Biochemist: Which surface does this minibinder cover on its target, a PRELI/MSF1 domain-containing protein from Brachionus?

The target sequence is MVKEYFGTFTFPFNWDIVVSGFWVKYPNPFSKHVISEDVISRTLTENNVLVSKRLLVKERNFHIPKWAEKYVTFKNVYVIEETYCDANKKTFTSFTRNFSSNSLMTVIEKSVFTVDPNNPNQTICTKQAHIYSPLLFGSGIEQFALKKFKKNADKASQGLQWILEKIQFNKFKGYC

The starting binder is EEEFRNLAKKIAEAAKRNGVSEKIVKDTLQFIVSSDDDGDFSEEEREDIREGLKAFLEIVENYRKRQ

Predicted starting complex, target first:
Amino acid sequence: MVKEYFGTFTFPFNWDIVVSGFWVKYPNPFSKHVISEDVISRTLTENNVLVSKRLLVKERNFHIPKWAEKYVTFKNVYVIEETYCDANKKTFTSFTRNFSSNSLMTVIEKSVFTVDPNNPNQTICTKQAHIYSPLLFGSGIEQFALKKFKKNADKASQGLQWILEKIQFNKFKGYC
Amino acid sequence: EEEFRNLAKKIAEAAKRNGVSEKIVKDTLQFIVSSDDDGDFSEEEREDIREGLKAFLEIVENYRKRQ
């Protein structure tokens, strides 16, 4: 069973600033559950595309209700992030997938950041995700997961926006 | 909240009867009830959790271990 997410987010910052903010977006108030990020590799291709891989560790029980503690597991979630930065085309692509709990569900996410063709001072992020459950948990659980992913995508966008505002504020303070 | 606890208990009991592994049950319940926020669940979030728990209960109740 597969559910798909499609979303578009707009950031009122030029592409270079948004890409810089993406790299340093943790910690932020909208992603407190992300407890570590480690660079696995960074490679520049012959076409001048910077390929970066990061391992993200997320606290799985960040806000588990007390009544549920008896019924849940206590293990972290591991996510592999691979990004492709093409400064010539001004295209930044992020792929993520969970590297844990795949017997329950696999979420594959692609985000593409490009310059808004109608406003060069804005950046558009198109996001798509595929949610797969390999078990008998089709229908209702995959629909629930899609709703949860949408809320998390909105939170991730708010986190990046927060970082970008902080970066832009510091630039303006530097000119005063 | 007592409703959610009762659903989780029913899920766990049905899983034991029908041969759904404890790991799968716990991982799925953790996914349904966990939050990235530090605040209380909204009414919409509570309804989503209820629907998720009921859907999972139905799946577990209808599961038959294959041989």

Structural biologist: It covers two helical stretches and nearby loops. One stretch exposes the target's Trp67 and Tyr71; the other carries Ile141 and Phe144 beside several lysines. All structures and binding effects here are inferred by computation, not observed.

Biochemist: The starting binder is our reference, and each mutation is in the binder. Could Gly39Glu weaken the interaction?

Structural biologist: Unlikely; predicted binding stays similar. This loop position has no steady contact as glycine, and glutamate only grazes target His63, which the binder's Asp38 lets go.

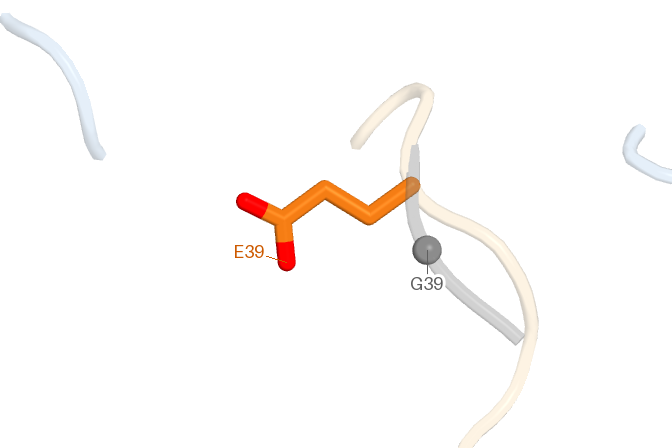
Gly39Glu, with no target residue near enough to draw; close-ups show old side chains gray, new ones orange and target residues blue. Each close-up shows one of several predicted models, with close polar atoms joined by dashes; the text goes by what most predictions agree on, which may be fewer bonds.

Biochemist: Any binding penalty from Lys9Gln with Gln30Gly?

Structural biologist: None is predicted, and no bonus either. Gln9 hydrogen-bonds to target Tyr71, which lysine only brushes. Gly30 gives up packing on target Arg60 and Val72 and a hydrogen bond, while binder Asp27 gains a salt bridge to that arginine. The changes may cancel.

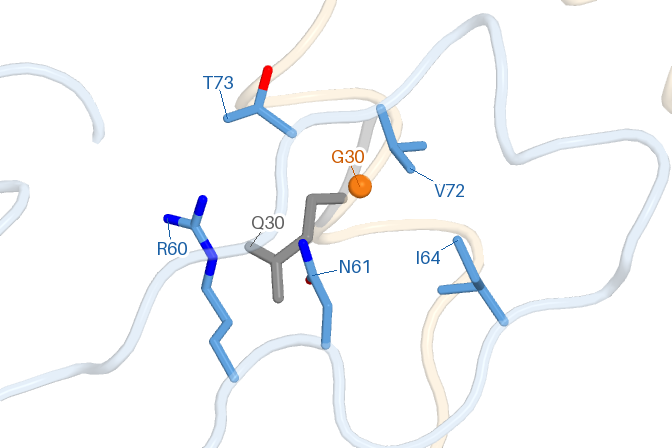
Gln30Gly near target Arg60, Asn61 and Val72.

Biochemist: Does combining Glu1Asp, Asn6Asp, Ala8Lys and Gly39Ala strengthen binding?

Structural biologist: No, predicted binding gets much weaker, with no reliable pose. In the reference, positions 6 and 39 lack steady contacts, while Glu1 and Ala8 rest on target Trp67 and Tyr71. Lysine may fit poorly against that aromatic patch, but nothing isolates it.

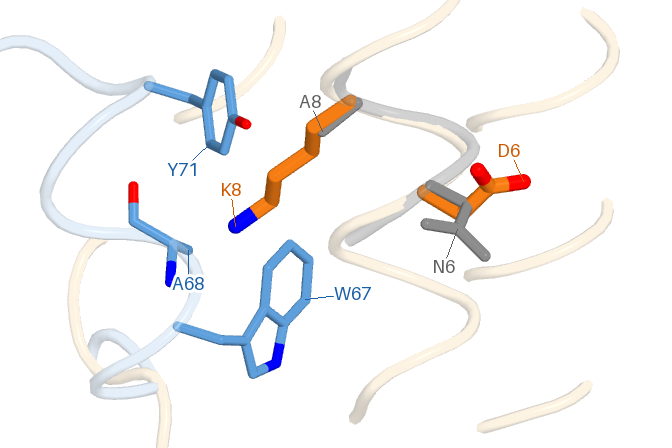
Ala8Lys and Asn6Asp, laid onto the reference pose, with target Trp67, Ala68 and Tyr71.

Biochemist: Would ordering Ala8Phe, Lys26Ala, Gln30Lys and Ser34Gly together give me a better binder?

Structural biologist: No, a worse one is expected, and its placement is uncertain. Alanine shortens a side chain lying along target residues 71 to 73, Lys30 puts positive charge where glutamine meets target Arg60, and glycine may loosen a loop that bonds to target Lys148. Phenylalanine could also crowd target Tyr71.

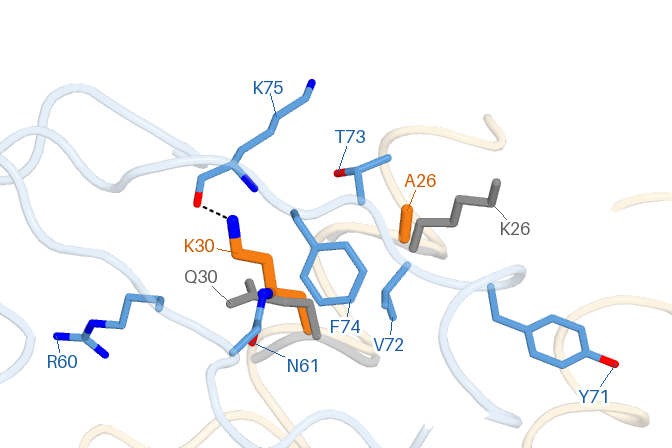
Gln30Lys and Lys26Ala near target Arg60, Tyr71, Val72 and Thr73.

Biochemist: Would Asp38Asn with Gly52Ser be a step backward?

Structural biologist: Yes, modelled binding worsens, without a dependable pose. Asparagine lacks the charge for Asp38's salt bridge to target Lys32, and serine adds a polar group where glycine skims target Ile141 and Phe144. Either could be responsible.

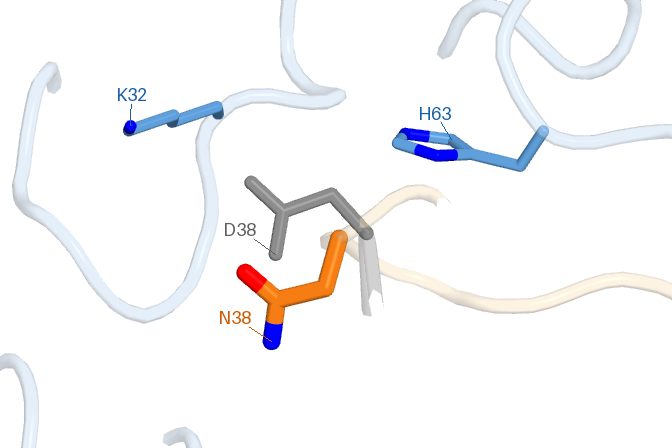
Asp38Asn near target Lys32 and His63.

Biochemist: Could Glu1Asn, Ala8Leu, Lys9Arg and Phe31Tyr weaken the interaction?

Structural biologist: Unlikely; they are predicted to strengthen it, and this variant becomes the reference. Leu8, in the first helix, covers target Trp67, Ala68 and Tyr71, where alanine reaches only Tyr71. Positions 1 and 9 keep their contacts, and Tyr31 sits like phenylalanine against target Met105, Phe144, Ala145 and Lys148. Broader hydrophobic packing is a plausible cause, though the credit belongs to the set.

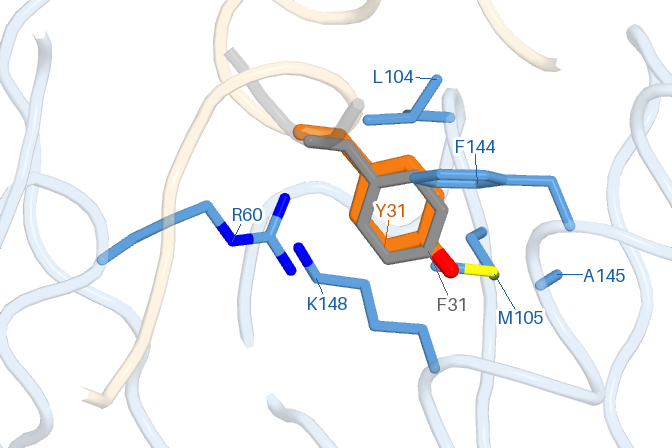
Phe31Tyr among target Met105, Phe144, Ala145 and Lys148.

Biochemist: Any penalty from Phe4Asn, Asp27His, Asp37Tyr and Asp48Glu?

Structural biologist: Yes, a large predicted penalty, and no trustworthy pose. The variant removes an aromatic ring from target Trp67 and the acids that pair with target Lys75 and Lys155. Position 48 at least keeps its charge for target Lys147.

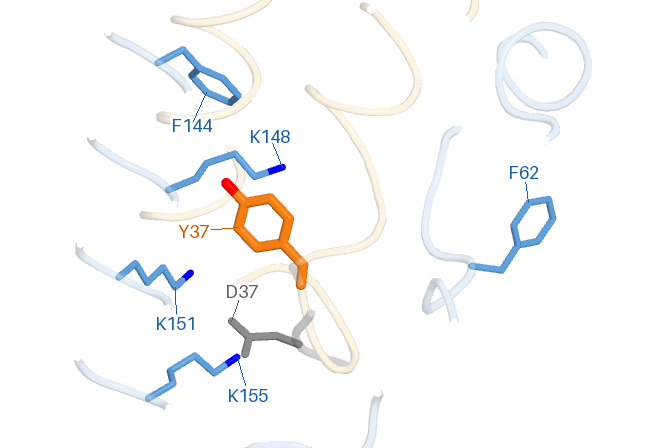
Asp37Tyr near target Lys148, Lys151 and Lys155.

Biochemist: Do Leu8Trp, Asp27Lys, Tyr31Gln and Ile32Asp strengthen binding?

Structural biologist: No, computed binding is far weaker and the pose is unresolved. Tyr31 and Ile32, in the second helix, both lean on target Phe144, so polar replacements probably undo that packing. Lys27 could also repel target Lys75, and tryptophan may overfill Leu8's place.

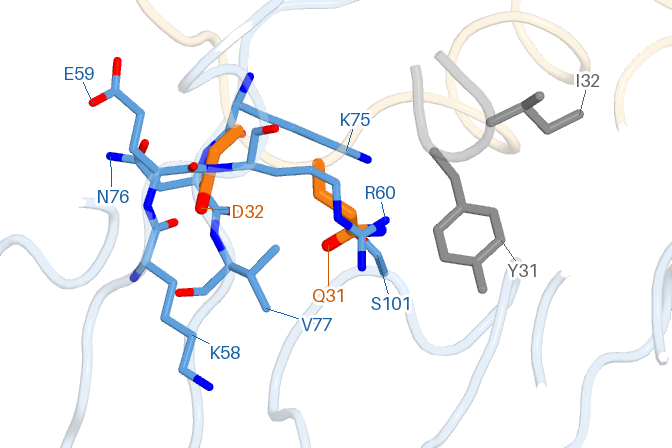
Tyr31Gln and Ile32Asp, laid onto the reference pose, with target Arg60, Lys75 and Ser101.

Biochemist: Would I get a better binder by ordering Asp27Tyr, Gln30Asp, Tyr31Glu and Glu45Trp?

Structural biologist: No, a much worse one by prediction, with no convincing pose. Acids replace side chains that pack on target Val72 and Phe144, while aromatics replace the salt-bridge partners of target Lys75 and Lys151. Both exchanges look mismatched.

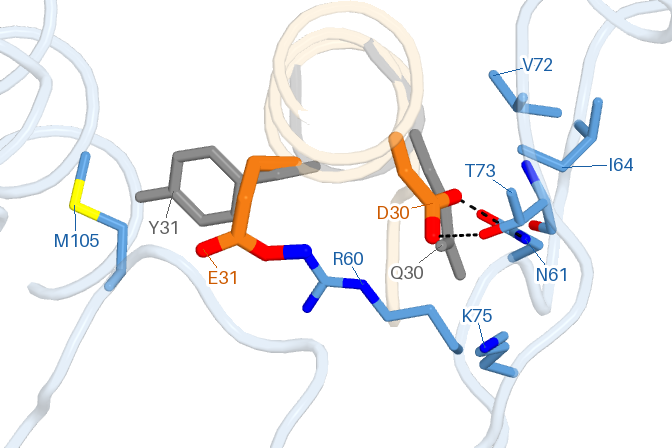
Gln30Asp and Tyr31Glu near target Arg60, Val72 and Met105.

Biochemist: Is Gly52Ala a step backward?

Structural biologist: No, a predicted step forward, and the new reference. Where glycine hardly reaches target Phe144, alanine packs against it, and binder Ile49 joins in. The methyl group probably fills a small hydrophobic gap and may steady the third helix.

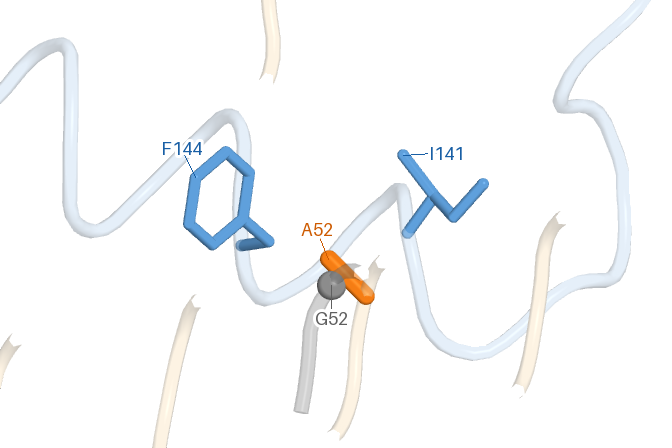
Gly52Ala beside target Ile141 and Phe144.

Biochemist: Could Lys26Arg with Ala55Leu weaken the interaction?

Structural biologist: Yes, it likely weakens it greatly. Arginine adds hydrogen bonds to target Lys70, Val72 and Thr73. Position 55 shifts from target Ile141 to Gly140, and binder Ile59 trades target Leu136 and Ser139 for Phe137. The third helix may be displaced, but these contacts hardly explain so large a drop.

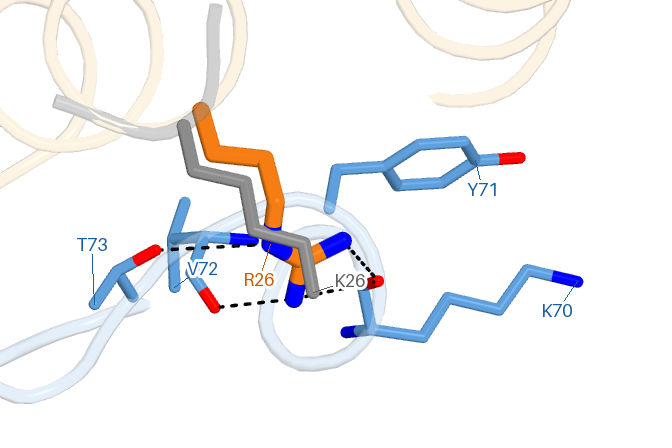
Lys26Arg beside target Lys70, Tyr71, Val72 and Thr73.

Biochemist: Is there a penalty for Arg5Lys with Asp36Tyr?

Structural biologist: Yes, a heavy one in the model. Lys5 rests on target Trp67 as arginine does. Position 36 swaps packing on target His33 for a backbone hydrogen bond, while its loop neighbors lose contacts with target Phe62, His63 and Lys151. Tyrosine may distort this acidic loop.

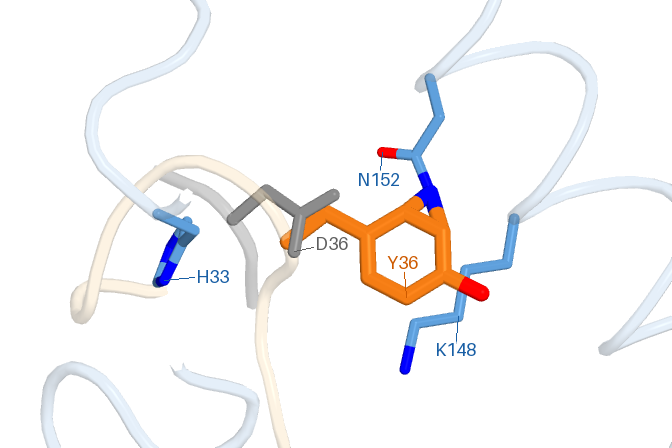
Asp36Tyr near target His33, Lys148 and Asn152.

Biochemist: Does Phe4Leu with Ile32Trp strengthen binding?

Structural biologist: No, it is expected to be far weaker, with no credible pose. Leucine offers target Trp67 less surface, and tryptophan may be too bulky for isoleucine's place against target Phe144. Hydrophobicity alone seems insufficient.

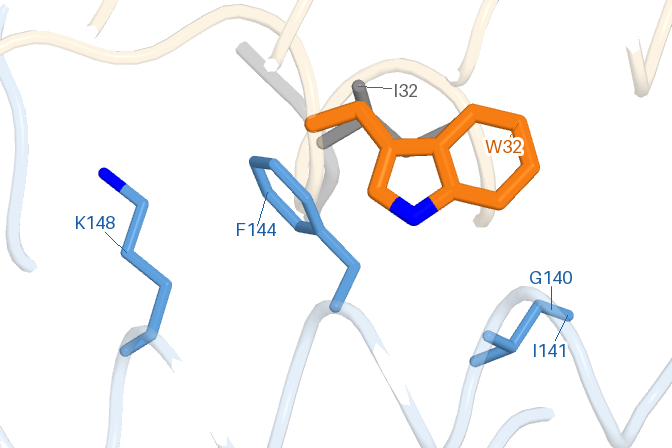
Ile32Trp near target Ile141, Phe144 and Lys148.

Biochemist: Would ordering Arg5Glu with Ala55Leu give me a better binder?

Structural biologist: Yes, a better predicted binder, which becomes the reference. Position 5 leaves target Trp67, packs on Tyr71 and forms a salt bridge with Lys70. Leu55 now keeps target Ile141 while adding Gly140. Leucine also appears in the much weaker Lys26Arg variant, so its effect may depend on its companions.

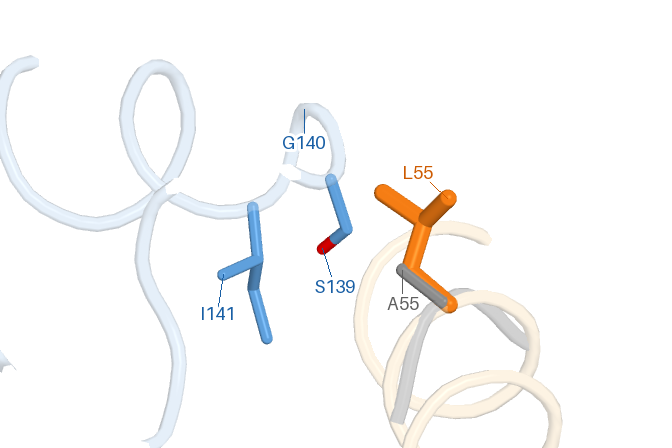
Ala55Leu beside target Ser139, Gly140 and Ile141.

Biochemist: Would Asp27Leu be a step backward?

Structural biologist: No, more like standing still, by the prediction. The salt bridge to target Lys75 gives way to packing on target Thr73, Ser101 and Leu104, apparently an even trade. The reference keeps aspartate.

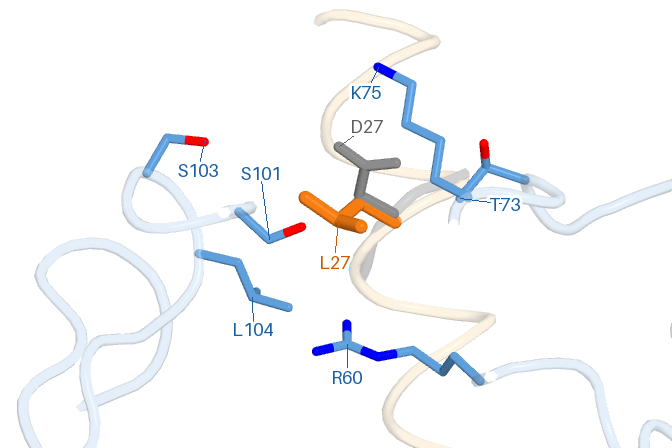
Asp27Leu near target Thr73, Lys75, Ser101 and Leu104.

Biochemist: Could Asp27Leu together with Gln30Gly weaken the interaction?

Structural biologist: Yes, the model has it much weaker. Glycine loses glutamine's hydrogen bonds to target Asn61 and Lys75 and its packing on Arg60 and Val72, and Leu27 now makes only glancing contact. Gly30 is tolerated in the earlier variant that retains Asp27, so the binder may need at least one of these polar anchors.

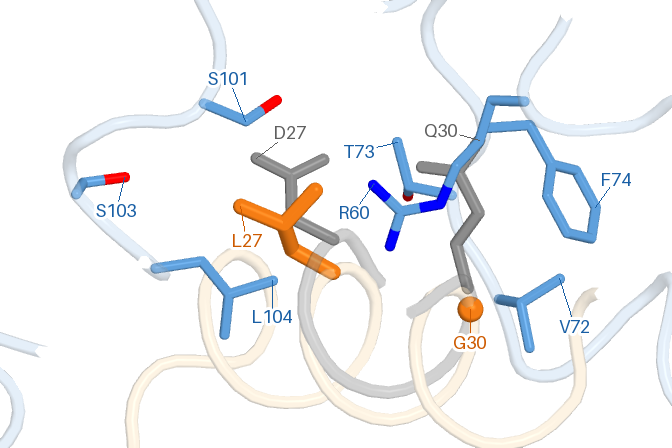
Gln30Gly and Asp27Leu near target Arg60, Val72, Thr73 and Leu104.

Biochemist: Any penalty from Lys26Arg with Gly39Glu?

Structural biologist: None is expected, nor any bonus. Arginine again adds hydrogen bonds around target Lys70 to Thr73, and position 39 goes from grazing target His63 to a backbone hydrogen bond, while binder Arg66 loses its bond to target Leu135. Extra hydrogen bonds evidently need not help.

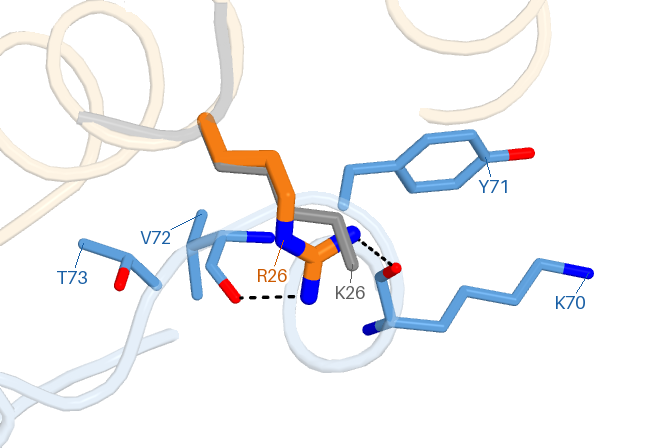
Lys26Arg next to target Lys70, Tyr71, Val72 and Thr73.

Biochemist: Which design is best overall?

Structural biologist: The reference carrying Glu1Asn, Arg5Glu, Ala8Leu, Lys9Arg, Phe31Tyr, Gly52Ala and Ala55Leu. It has a confidently modelled interface and is predicted to bind far better than the start.

Its sequence is NEEFENLLRKIAEAAKRNGVSEKIVKDTLQYIVSSDDDGDFSEEEREDIREALKLFLEIVENYRKRQ

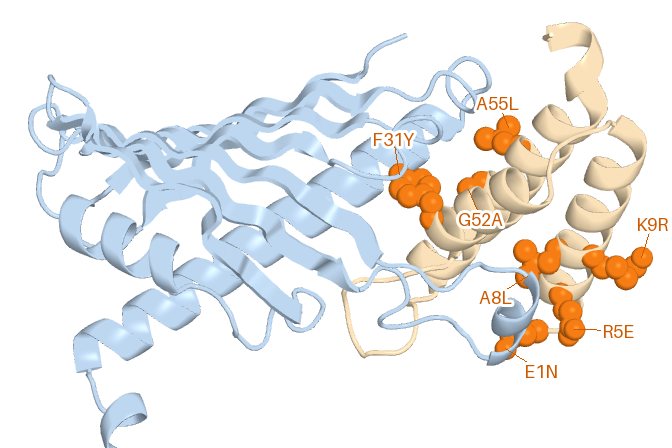
The final complex, with the target pale blue, the binder pale orange and side chains changed from the start as orange spheres.

Biochemist: So what does this target want from a binder?

Structural biologist: The predictions favor well-fitted hydrophobic side chains on two patches. Binder Phe4, Leu8 and Val33 cover the patch around target Trp67. An aromatic at binder position 31, Ile32 and a small Ala52 surround target Phe144, with Leu55 on neighboring Ile141.

They also favor acids facing the target's lysines, at binder positions 5, 37, 38, 45 and 48, and keeping Gln30 or Asp27, preferably both. They disfavor polar residues at 31 and 32, and tryptophan at 32 or tyrosine in the acidic loop, though those warnings all come from variants with several mutations.